The surface this binder covers is a patchwork of helices and loops, with histidines, charged side chains and exposed hydrophobic residues. It belongs to an HPt domain-containing protein from Bacteroidota, and the binder is a 94-residue minibinder. All structures and binding effects described here are computed predictions, not laboratory measurements.

Target sequence: MLTETLKKLFNRDLSKLKSEIEAYQKEENLWRIDHGIANPAGNLCLHLVGNLNTYIGAVLGGTDYIRNRELEFSLKDIPKQELINMIEATINVVSKTLDQVSQEQMDNEYPIMVLEEKTTTEFFLVHLSTHLAYHLGQINYHRRLLDK

Starting binder: MARKFTKEEKEEVLKALSSSLYVVKLEKEPEELWEVYKKKAKELMKEFVEEKIKKLEKKEGSFEEKKNVLDNLFDETKDDILYNARQEAKEEVK

Folding the sequences together gives this model.
Amino acid sequence: MLTETLKKLFNRDLSKLKSEIEAYQKEENLWRIDHGIANPAGNLCLHLVGNLNTYIGAVLGGTDYIRNRELEFSLKDIPKQELINMIEATINVVSKTLDQVSQEQMDNEYPIMVLEEKTTTEFFLVHLSTHLAYHLGQINYHRRLLDK
Amino acid sequence: MARKFTKEEKEEVLKALSSSLYVVKLEKEPEELWEVYKKKAKELMKEFVEEKIKKLEKKEGSFEEKKNVLDNLFDETKDDILYNARQEAKEEVK
Repeated sequence: MLTETLKKLFNRDLSKLKSEIEAYQKEENLWRIDHGIANPAGNLCLHLVGNLNTYIGAVLGGTDYIRNRELEFSLKDIPKQELINMIEATINVVSKTLDQVSQEQMDNEYPIMVLEEKTTTEFFLVHLSTHLAYHLGQINYHRRLLDK
Repeated sequence: MARKFTKEEKEEVLKALSSSLYVVKLEKEPEELWEVYKKKAKELMKEFVEEKIKKLEKKEGSFEEKKNVLDNLFDETKDDILYNARQEAKEEVK
């Protein structure tokens, strides 16, 4: 089932996100901006946490998570361990939620409009997995270039 | 039904998106470039928002649904907005 595949991909890529955050040698570099970079790794991490806890955890899984989109991009200097804790909690929420998503739910329309058009839940979950991978790639390059 | 955003709705969107557009001064960035960059970032953000509002006004949906779409689009576009603002600022002070 596609839900099992997505669960594996989310677990793989969120675990890699955790590893990328752990790998910063200088914790302050998580928040460093240089050249054409608008969003440092710390804020991209907060964004991914907020994104997945909202669209998977709250919307599909019924958690009481309340997103603060502005804080995802304005908070600075969050301790590395706190980011790691958030990622670990997100792994658990995504895994638990996807264990409970039926094929019928996957075929139905995603409950809210997020993209410029309405989509199936299946399409939107695939979108979320590619979105995670996209920002993970940005974080990997941020670390390689700016963690000095 | 499709309709125009009210003045109050446009103000709400711009306020929310402005607070999430986080401009940061680069290390060793000249003060002149920084000041122009800040202005360009706000200008380009406003242009983006006005363009997307016009498109959304033609679509069905509540203001809250359309605001959520705008929030998502902006989250994923702000890097480009800020990059372009910096390039335009460099050209202006050159």

Step 1 makes Ser20→Tyr/Asp71→Phe. In the binder's first helix, Ser20 touches target Glu70; in its third, Asp71 forms a salt bridge with target Arg69. Predicted binding is about unchanged, so the starting design remains the running best. Both new rings rest against that arginine, perhaps making up for the lost charge pair.

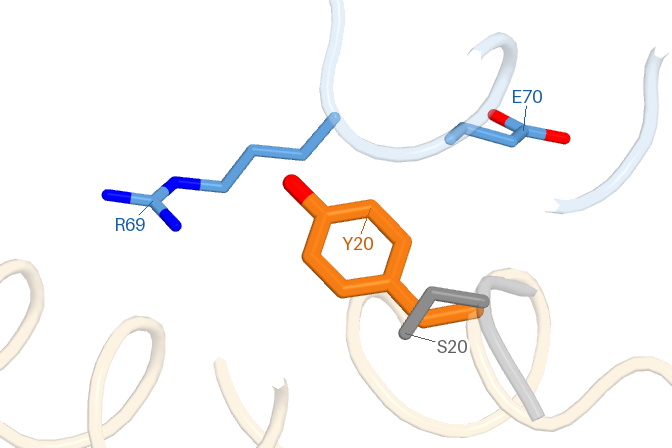
Ser20→Tyr beside target Arg69 and Glu70, with the old side chain gray, the new one orange and target residues blue. Dashes in these pictures mark polar contacts in a single prediction; only those that persist from model to model count as bonds in the text.

Step 2, Val69→Trp/Leu82→Phe, enlarges two third-helix residues. Val69 nestles against target Met113, Leu115 and Glu116, and Leu82 against target Ala38. The pair is predicted to destabilize the complex severely. The binder cannot be placed reliably, so crowding is only a guess.

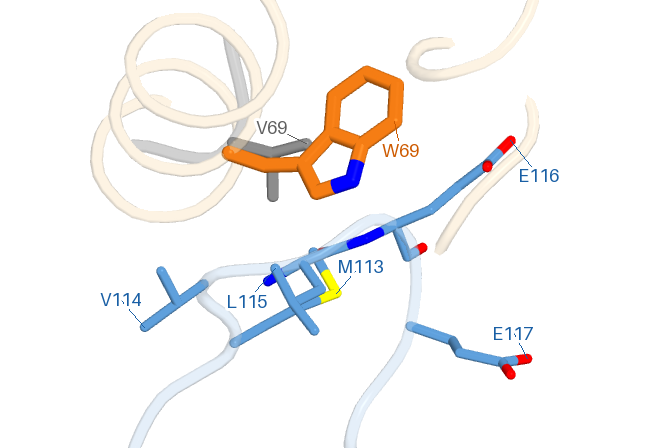
Val69→Trp with target residues Met113 through Glu117.

Step 3 tries Leu26→Glu/Lys52→Tyr. Leu26, in a binder loop, touches target Ile33, while Lys52, in the second helix, grazes target Glu116. This design is predicted to bind better and becomes the running best. Glu26 keeps the isoleucine contact, reaches target Asp34 and hydrogen-bonds to the backbone of target Gly36. That bond may outweigh having two acids close together, though Tyr52, still only grazing, could contribute.

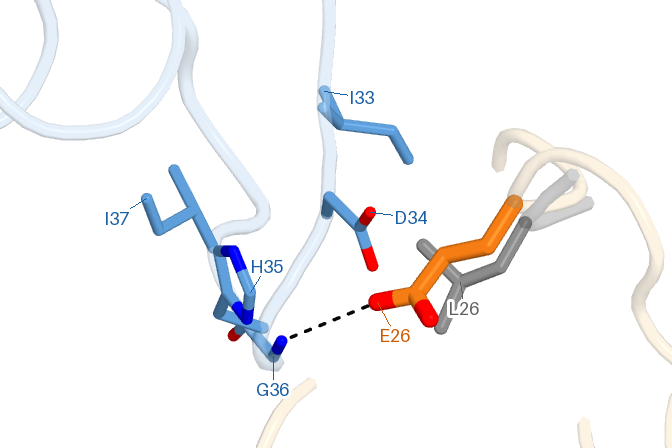
Leu26→Glu with target residues Ile33 through Ile37.

Step 4 brings Glu65→Gln/Val69→Met/Asn72→Leu to the third helix. Glu65 skims target Met113 and Lys118, Val69 lies along the target's Met113–Glu116 loop, and Asn72 meets target Val114. The changes are predicted to diminish binding sharply. No dependable arrangement emerges, leaving no contacts to explain why.

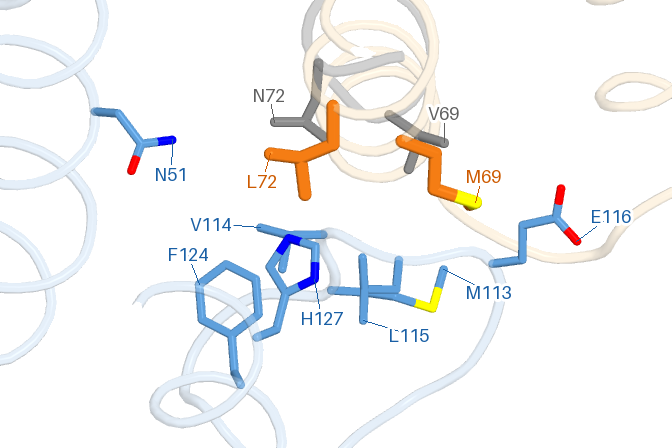
Val69→Met/Asn72→Leu with target Asn51, Met113 through Glu116, Phe124 and His127.

Step 5 is Tyr22→Glu/Glu76→Gln. The binder's loop residue Tyr22 leans on target Ser74 and Lys76, and its third-helix Glu76 hydrogen-bonds to target His47, His131 and His135. The result is predicted to bind far worse. Glu22 gains a salt bridge to target Lys76, but Gln76 loses those histidine bonds. They may need a carboxylate, which accepts hydrogen bonds through both oxygens, although the tyrosine's removal could also matter.

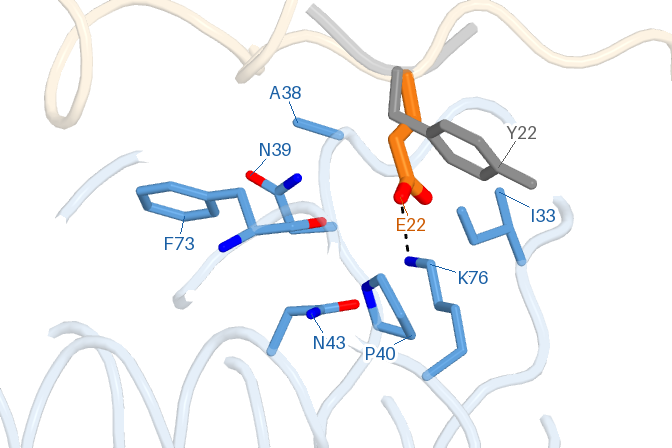
Tyr22→Glu near target Ile33, Phe73 and Lys76, with the old binder laid onto the new pose.

In step 6, Ser19→Glu/Asp75→Glu, the first-helix serine lightly brushes target Glu70. The third-helix aspartate touches target His47 and Phe73 and forms salt bridges with target Arg67 and Arg69. The combination is predicted to destabilize the complex. Glu75 keeps those contacts, but Glu19 puts a like charge beside target Glu70, and binder Glu76 loses its bonds to target His47 and His135. Either repulsion or a nudge from the longer acid could be responsible.

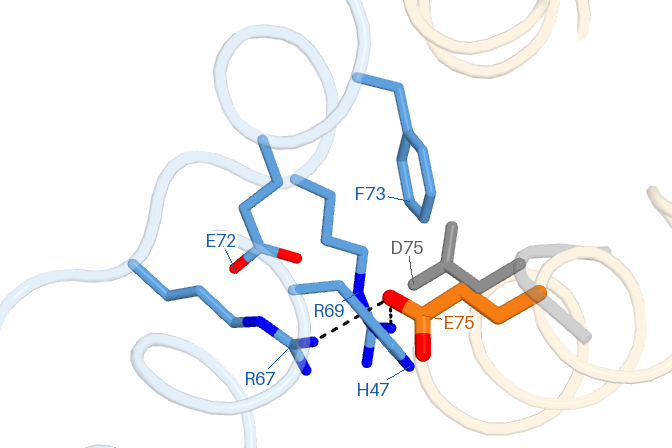
Asp75→Glu among target His47, Arg67, Arg69, Glu72 and Phe73.

Step 7 combines Glu26→Arg/Asn68→Phe/Lys78→Ile. Glu26 bonds to the target backbone at Gly36. On the third helix, Asn68 does likewise at target Met113, and Lys78 lies against target Phe73. These changes are predicted to diminish binding greatly. Arg26 finds other backbone partners and Phe68 meets target Ile112, but Ile78 hardly reaches the target. Binder Glu76 again loses histidine bonds, a plausible part of the cost.

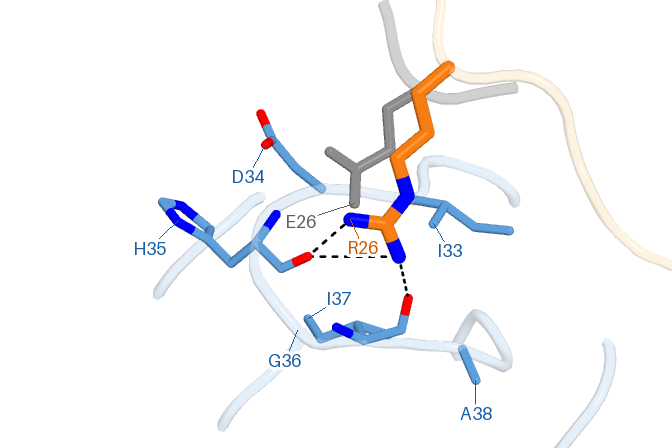
Glu26→Arg with target residues Ile33 through Ala38.

Step 8 makes Glu26→Leu/Tyr37→Leu/Asp71→Glu. Glu26 holds the target loop around Gly36, second-helix Tyr37 has no lasting target contact, and Asp71 now simply rests against target Arg69. The design is predicted to bind worse. Glu71 forms a salt bridge with that arginine and Leu37 stays uninvolved, while Leu26 lacks the backbone bond, suggesting that bond is useful.

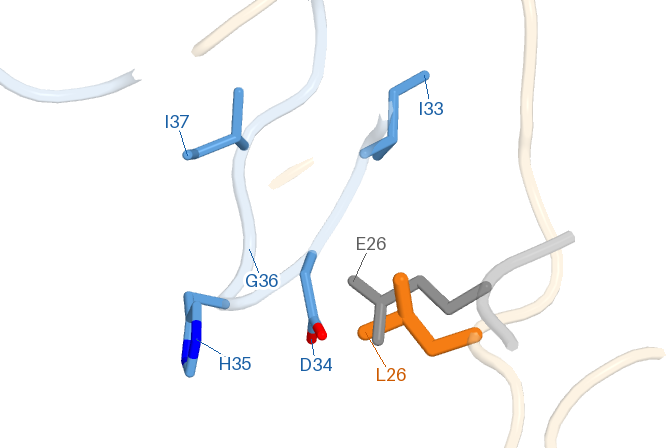
Glu26→Leu with target residues Ile33 through Ile37.

Step 9 introduces Val24→Phe/Glu65→Tyr/Asp71→Asn. Val24, in the binder loop, touches target Ile33, Glu65 skims target Met113 and Lys118, and Asp71 meets target Arg69. Together they are predicted to destabilize the complex substantially. Yet Phe24 adds target Pro40, Tyr65 settles against target Ile112 and Met113, and Asn71 keeps the arginine. The new contacts do not explain the decline.

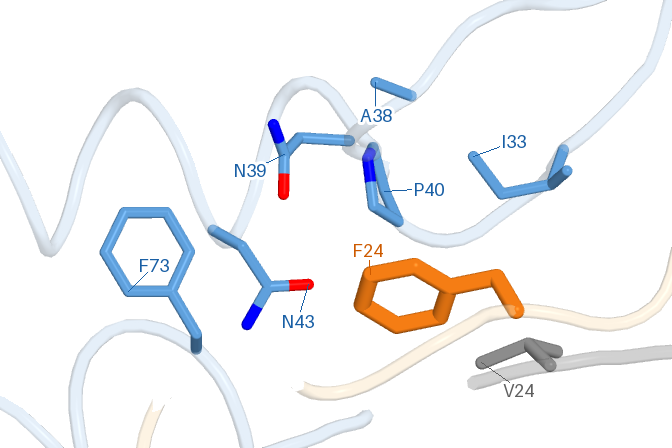
Val24→Phe near target Ile33, Asn39, Pro40 and Phe73.

Step 10 is Glu26→Asn/Lys59→Phe/Asp75→Val. The binder's loop residues Glu26 and Lys59 bond to the target backbone at Gly36 and Glu116, respectively, while Asp75 pairs with target Arg67 and Arg69. This version is predicted to bind much worse. Asn26 and Phe59 make only glancing contact, and Val75 fits against the target but carries no charge. The lost polar interactions probably add up.

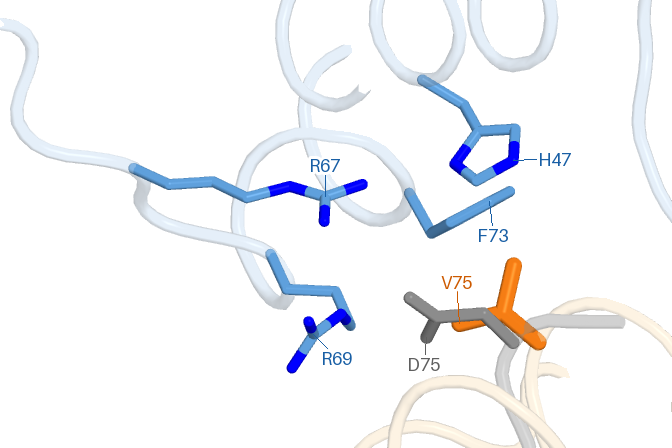
Asp75→Val among target His47, Arg67, Arg69 and Phe73.

Step 11, Glu26→Gln/Glu65→Ser/Glu76→Ser, replaces acids that respectively bond to target Gly36, skim target Met113 and engage the target's histidine cluster. It is predicted to diminish binding steeply. Gln26 bonds along the target loop's backbone and Ser65 remains marginal, but Ser76 has no consistent contact. As in step 5, losing the histidines is a likely cause.

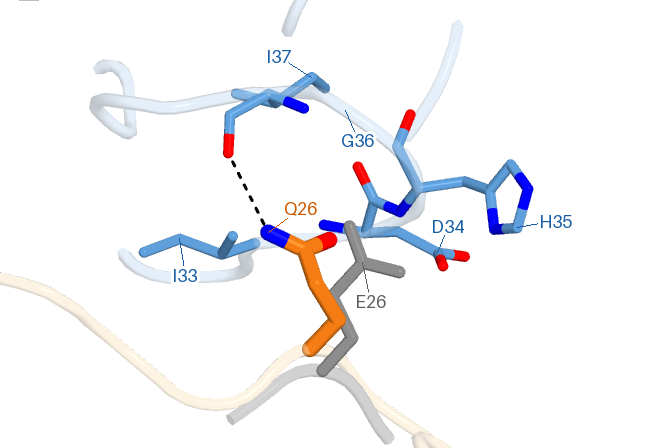
Glu26→Gln with target residues Ile33 through Ile37.

Step 12 tries Val24→Lys/Asn68→Glu/Asp71→Met. The outgoing residues contact target Ile33, the backbone of target Met113 and target Arg69, respectively. The trio is predicted to boost binding and joins step 3's changes in the running best. Lys24 lies against target Ile33 and Pro40 and hydrogen-bonds to target Asn39 and the backbone of target Phe73. Glu68 bonds to target Tyr55 and forms a salt bridge with target Arg69, which Met71 also touches. Adding polar partners while keeping nonpolar contact may explain the gain, but no single change can be credited.

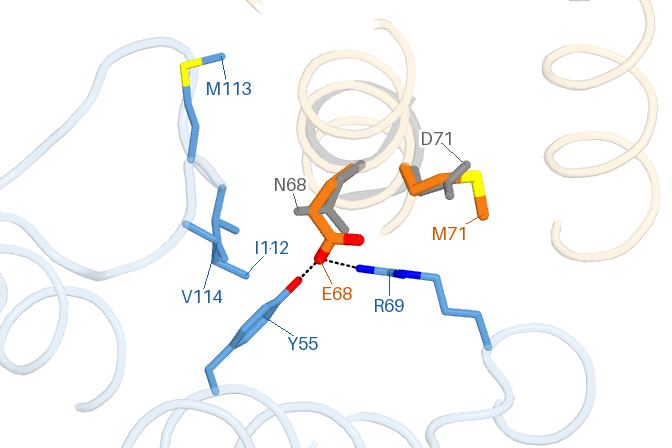
Asn68→Glu/Asp71→Met with target Tyr55, Arg69 and Ile112 through Val114.

Step 13 pairs Glu26→Asn/Val69→Trp. Glu26 contacts target Ile33, Asp34 and Gly36, and Val69 spans target Met113 through Glu116. The variant is predicted to bind worse. Asn26, perhaps too short, loses the backbone bond. Trp69 bonds to the backbone of target Leu115 but gives up target Met113 and Val114, hinting that compact valine fits this loop more evenly.

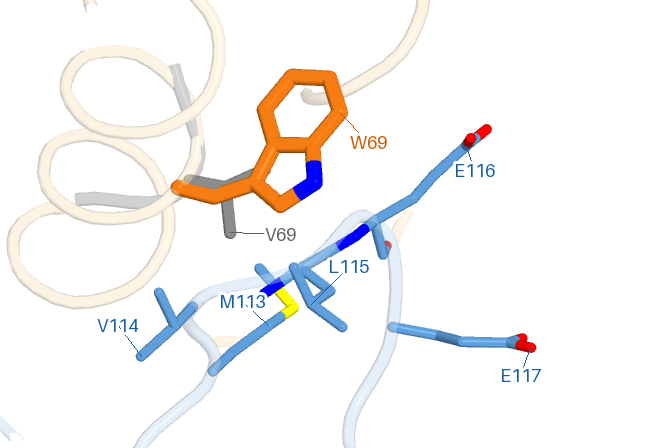
Val69→Trp beside target residues Met113 through Glu117.

Step 14 alters the first helix with Leu17→Phe/Ser19→Glu/Ser20→Tyr. Leu17 has no regular target partner, Ser19 touches target Glu70, and Ser20 grazes target Phe73. The set is predicted to destabilize the complex. Phe17 stays uninvolved and Tyr20 reaches target Arg69 and Phe73, but Glu19 again sits beside target Glu70. Repulsion is plausible, and binder Lys24 also loses its bond to target Asn39.

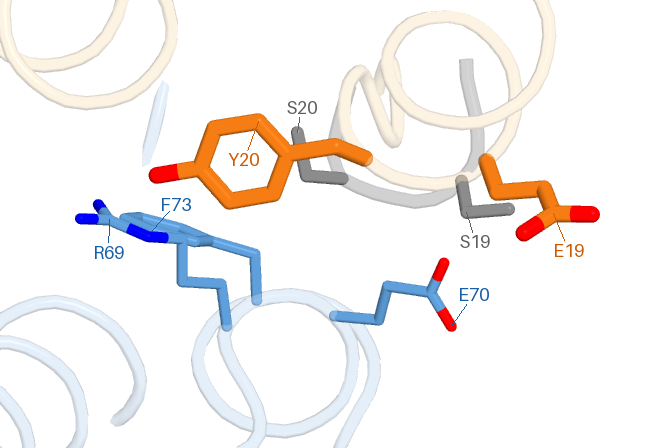
Ser19→Glu/Ser20→Tyr with target Arg69, Glu70 and Phe73.

Step 15 makes Glu26→Lys/Tyr52→Trp/Asp75→Ile. Glu26 bonds to target Gly36, Tyr52 brushes target Glu116, and Asp75 bridges target Arg67 and Arg69. The design is predicted to bind far worse. Trp52 makes fuller contact with target Glu116, but Lys26 scarcely meets its loop and Ile75 cannot form salt bridges. As in step 10, hydrophobic contact seems a poor substitute for those polar links.

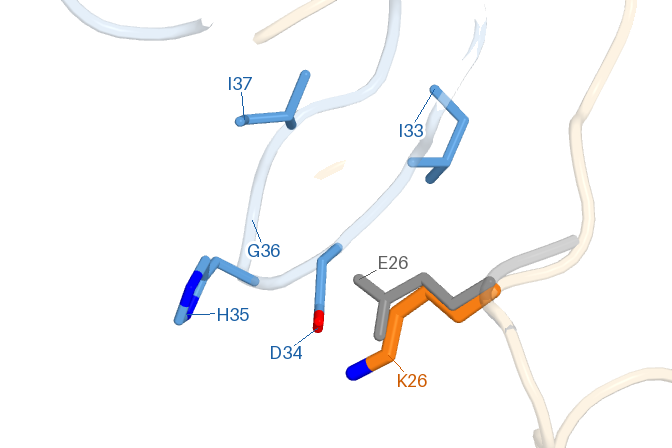
Glu26→Lys with target residues Ile33 through Ile37.

The overall best is the design from step 12, carrying Val24→Lys/Leu26→Glu/Lys52→Tyr/Asn68→Glu/Asp71→Met. It is predicted to bind far better than the start, with a confidently modelled interface.

Final binder: MARKFTKEEKEEVLKALSSSLYVKKEEKEPEELWEVYKKKAKELMKEFVEEYIKKLEKKEGSFEEKKEVLMNLFDETKDDILYNARQEAKEEVK

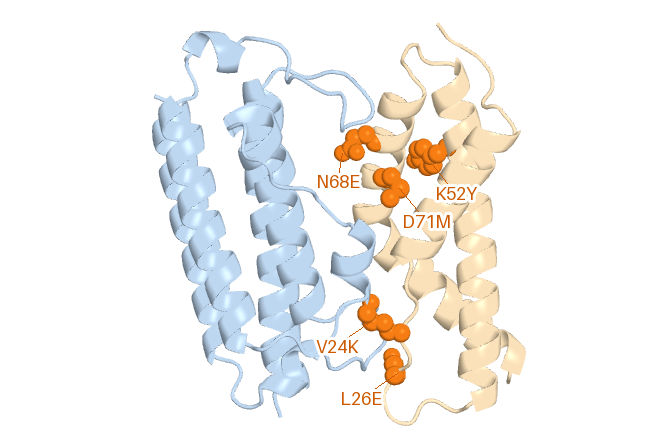
The whole final complex, with the target pale blue, the binder pale orange and side chains that differ from the start as orange spheres.

Against this target, the predictions favor a binder whose third helix carries well-placed acids: Glu76 for target His47, His131 and His135, Asp75 for target Arg67 and Arg69, and Glu68 for target Tyr55 and Arg69. Binder position 71 needs no charge, and position 69 appears to suit a compact hydrophobic side chain. In the binder loop, they favor long residues with polar tips, Lys24 and Glu26, which lie against target Ile33 while reaching backbone partners.

They disfavor removing the charge at binder positions 75 or 76, enlarging Val69, replacing Glu26, or putting an acid at position 19 beside target Glu70. Because every change came with others, these preferences are inferences, best supported where the same pattern recurs.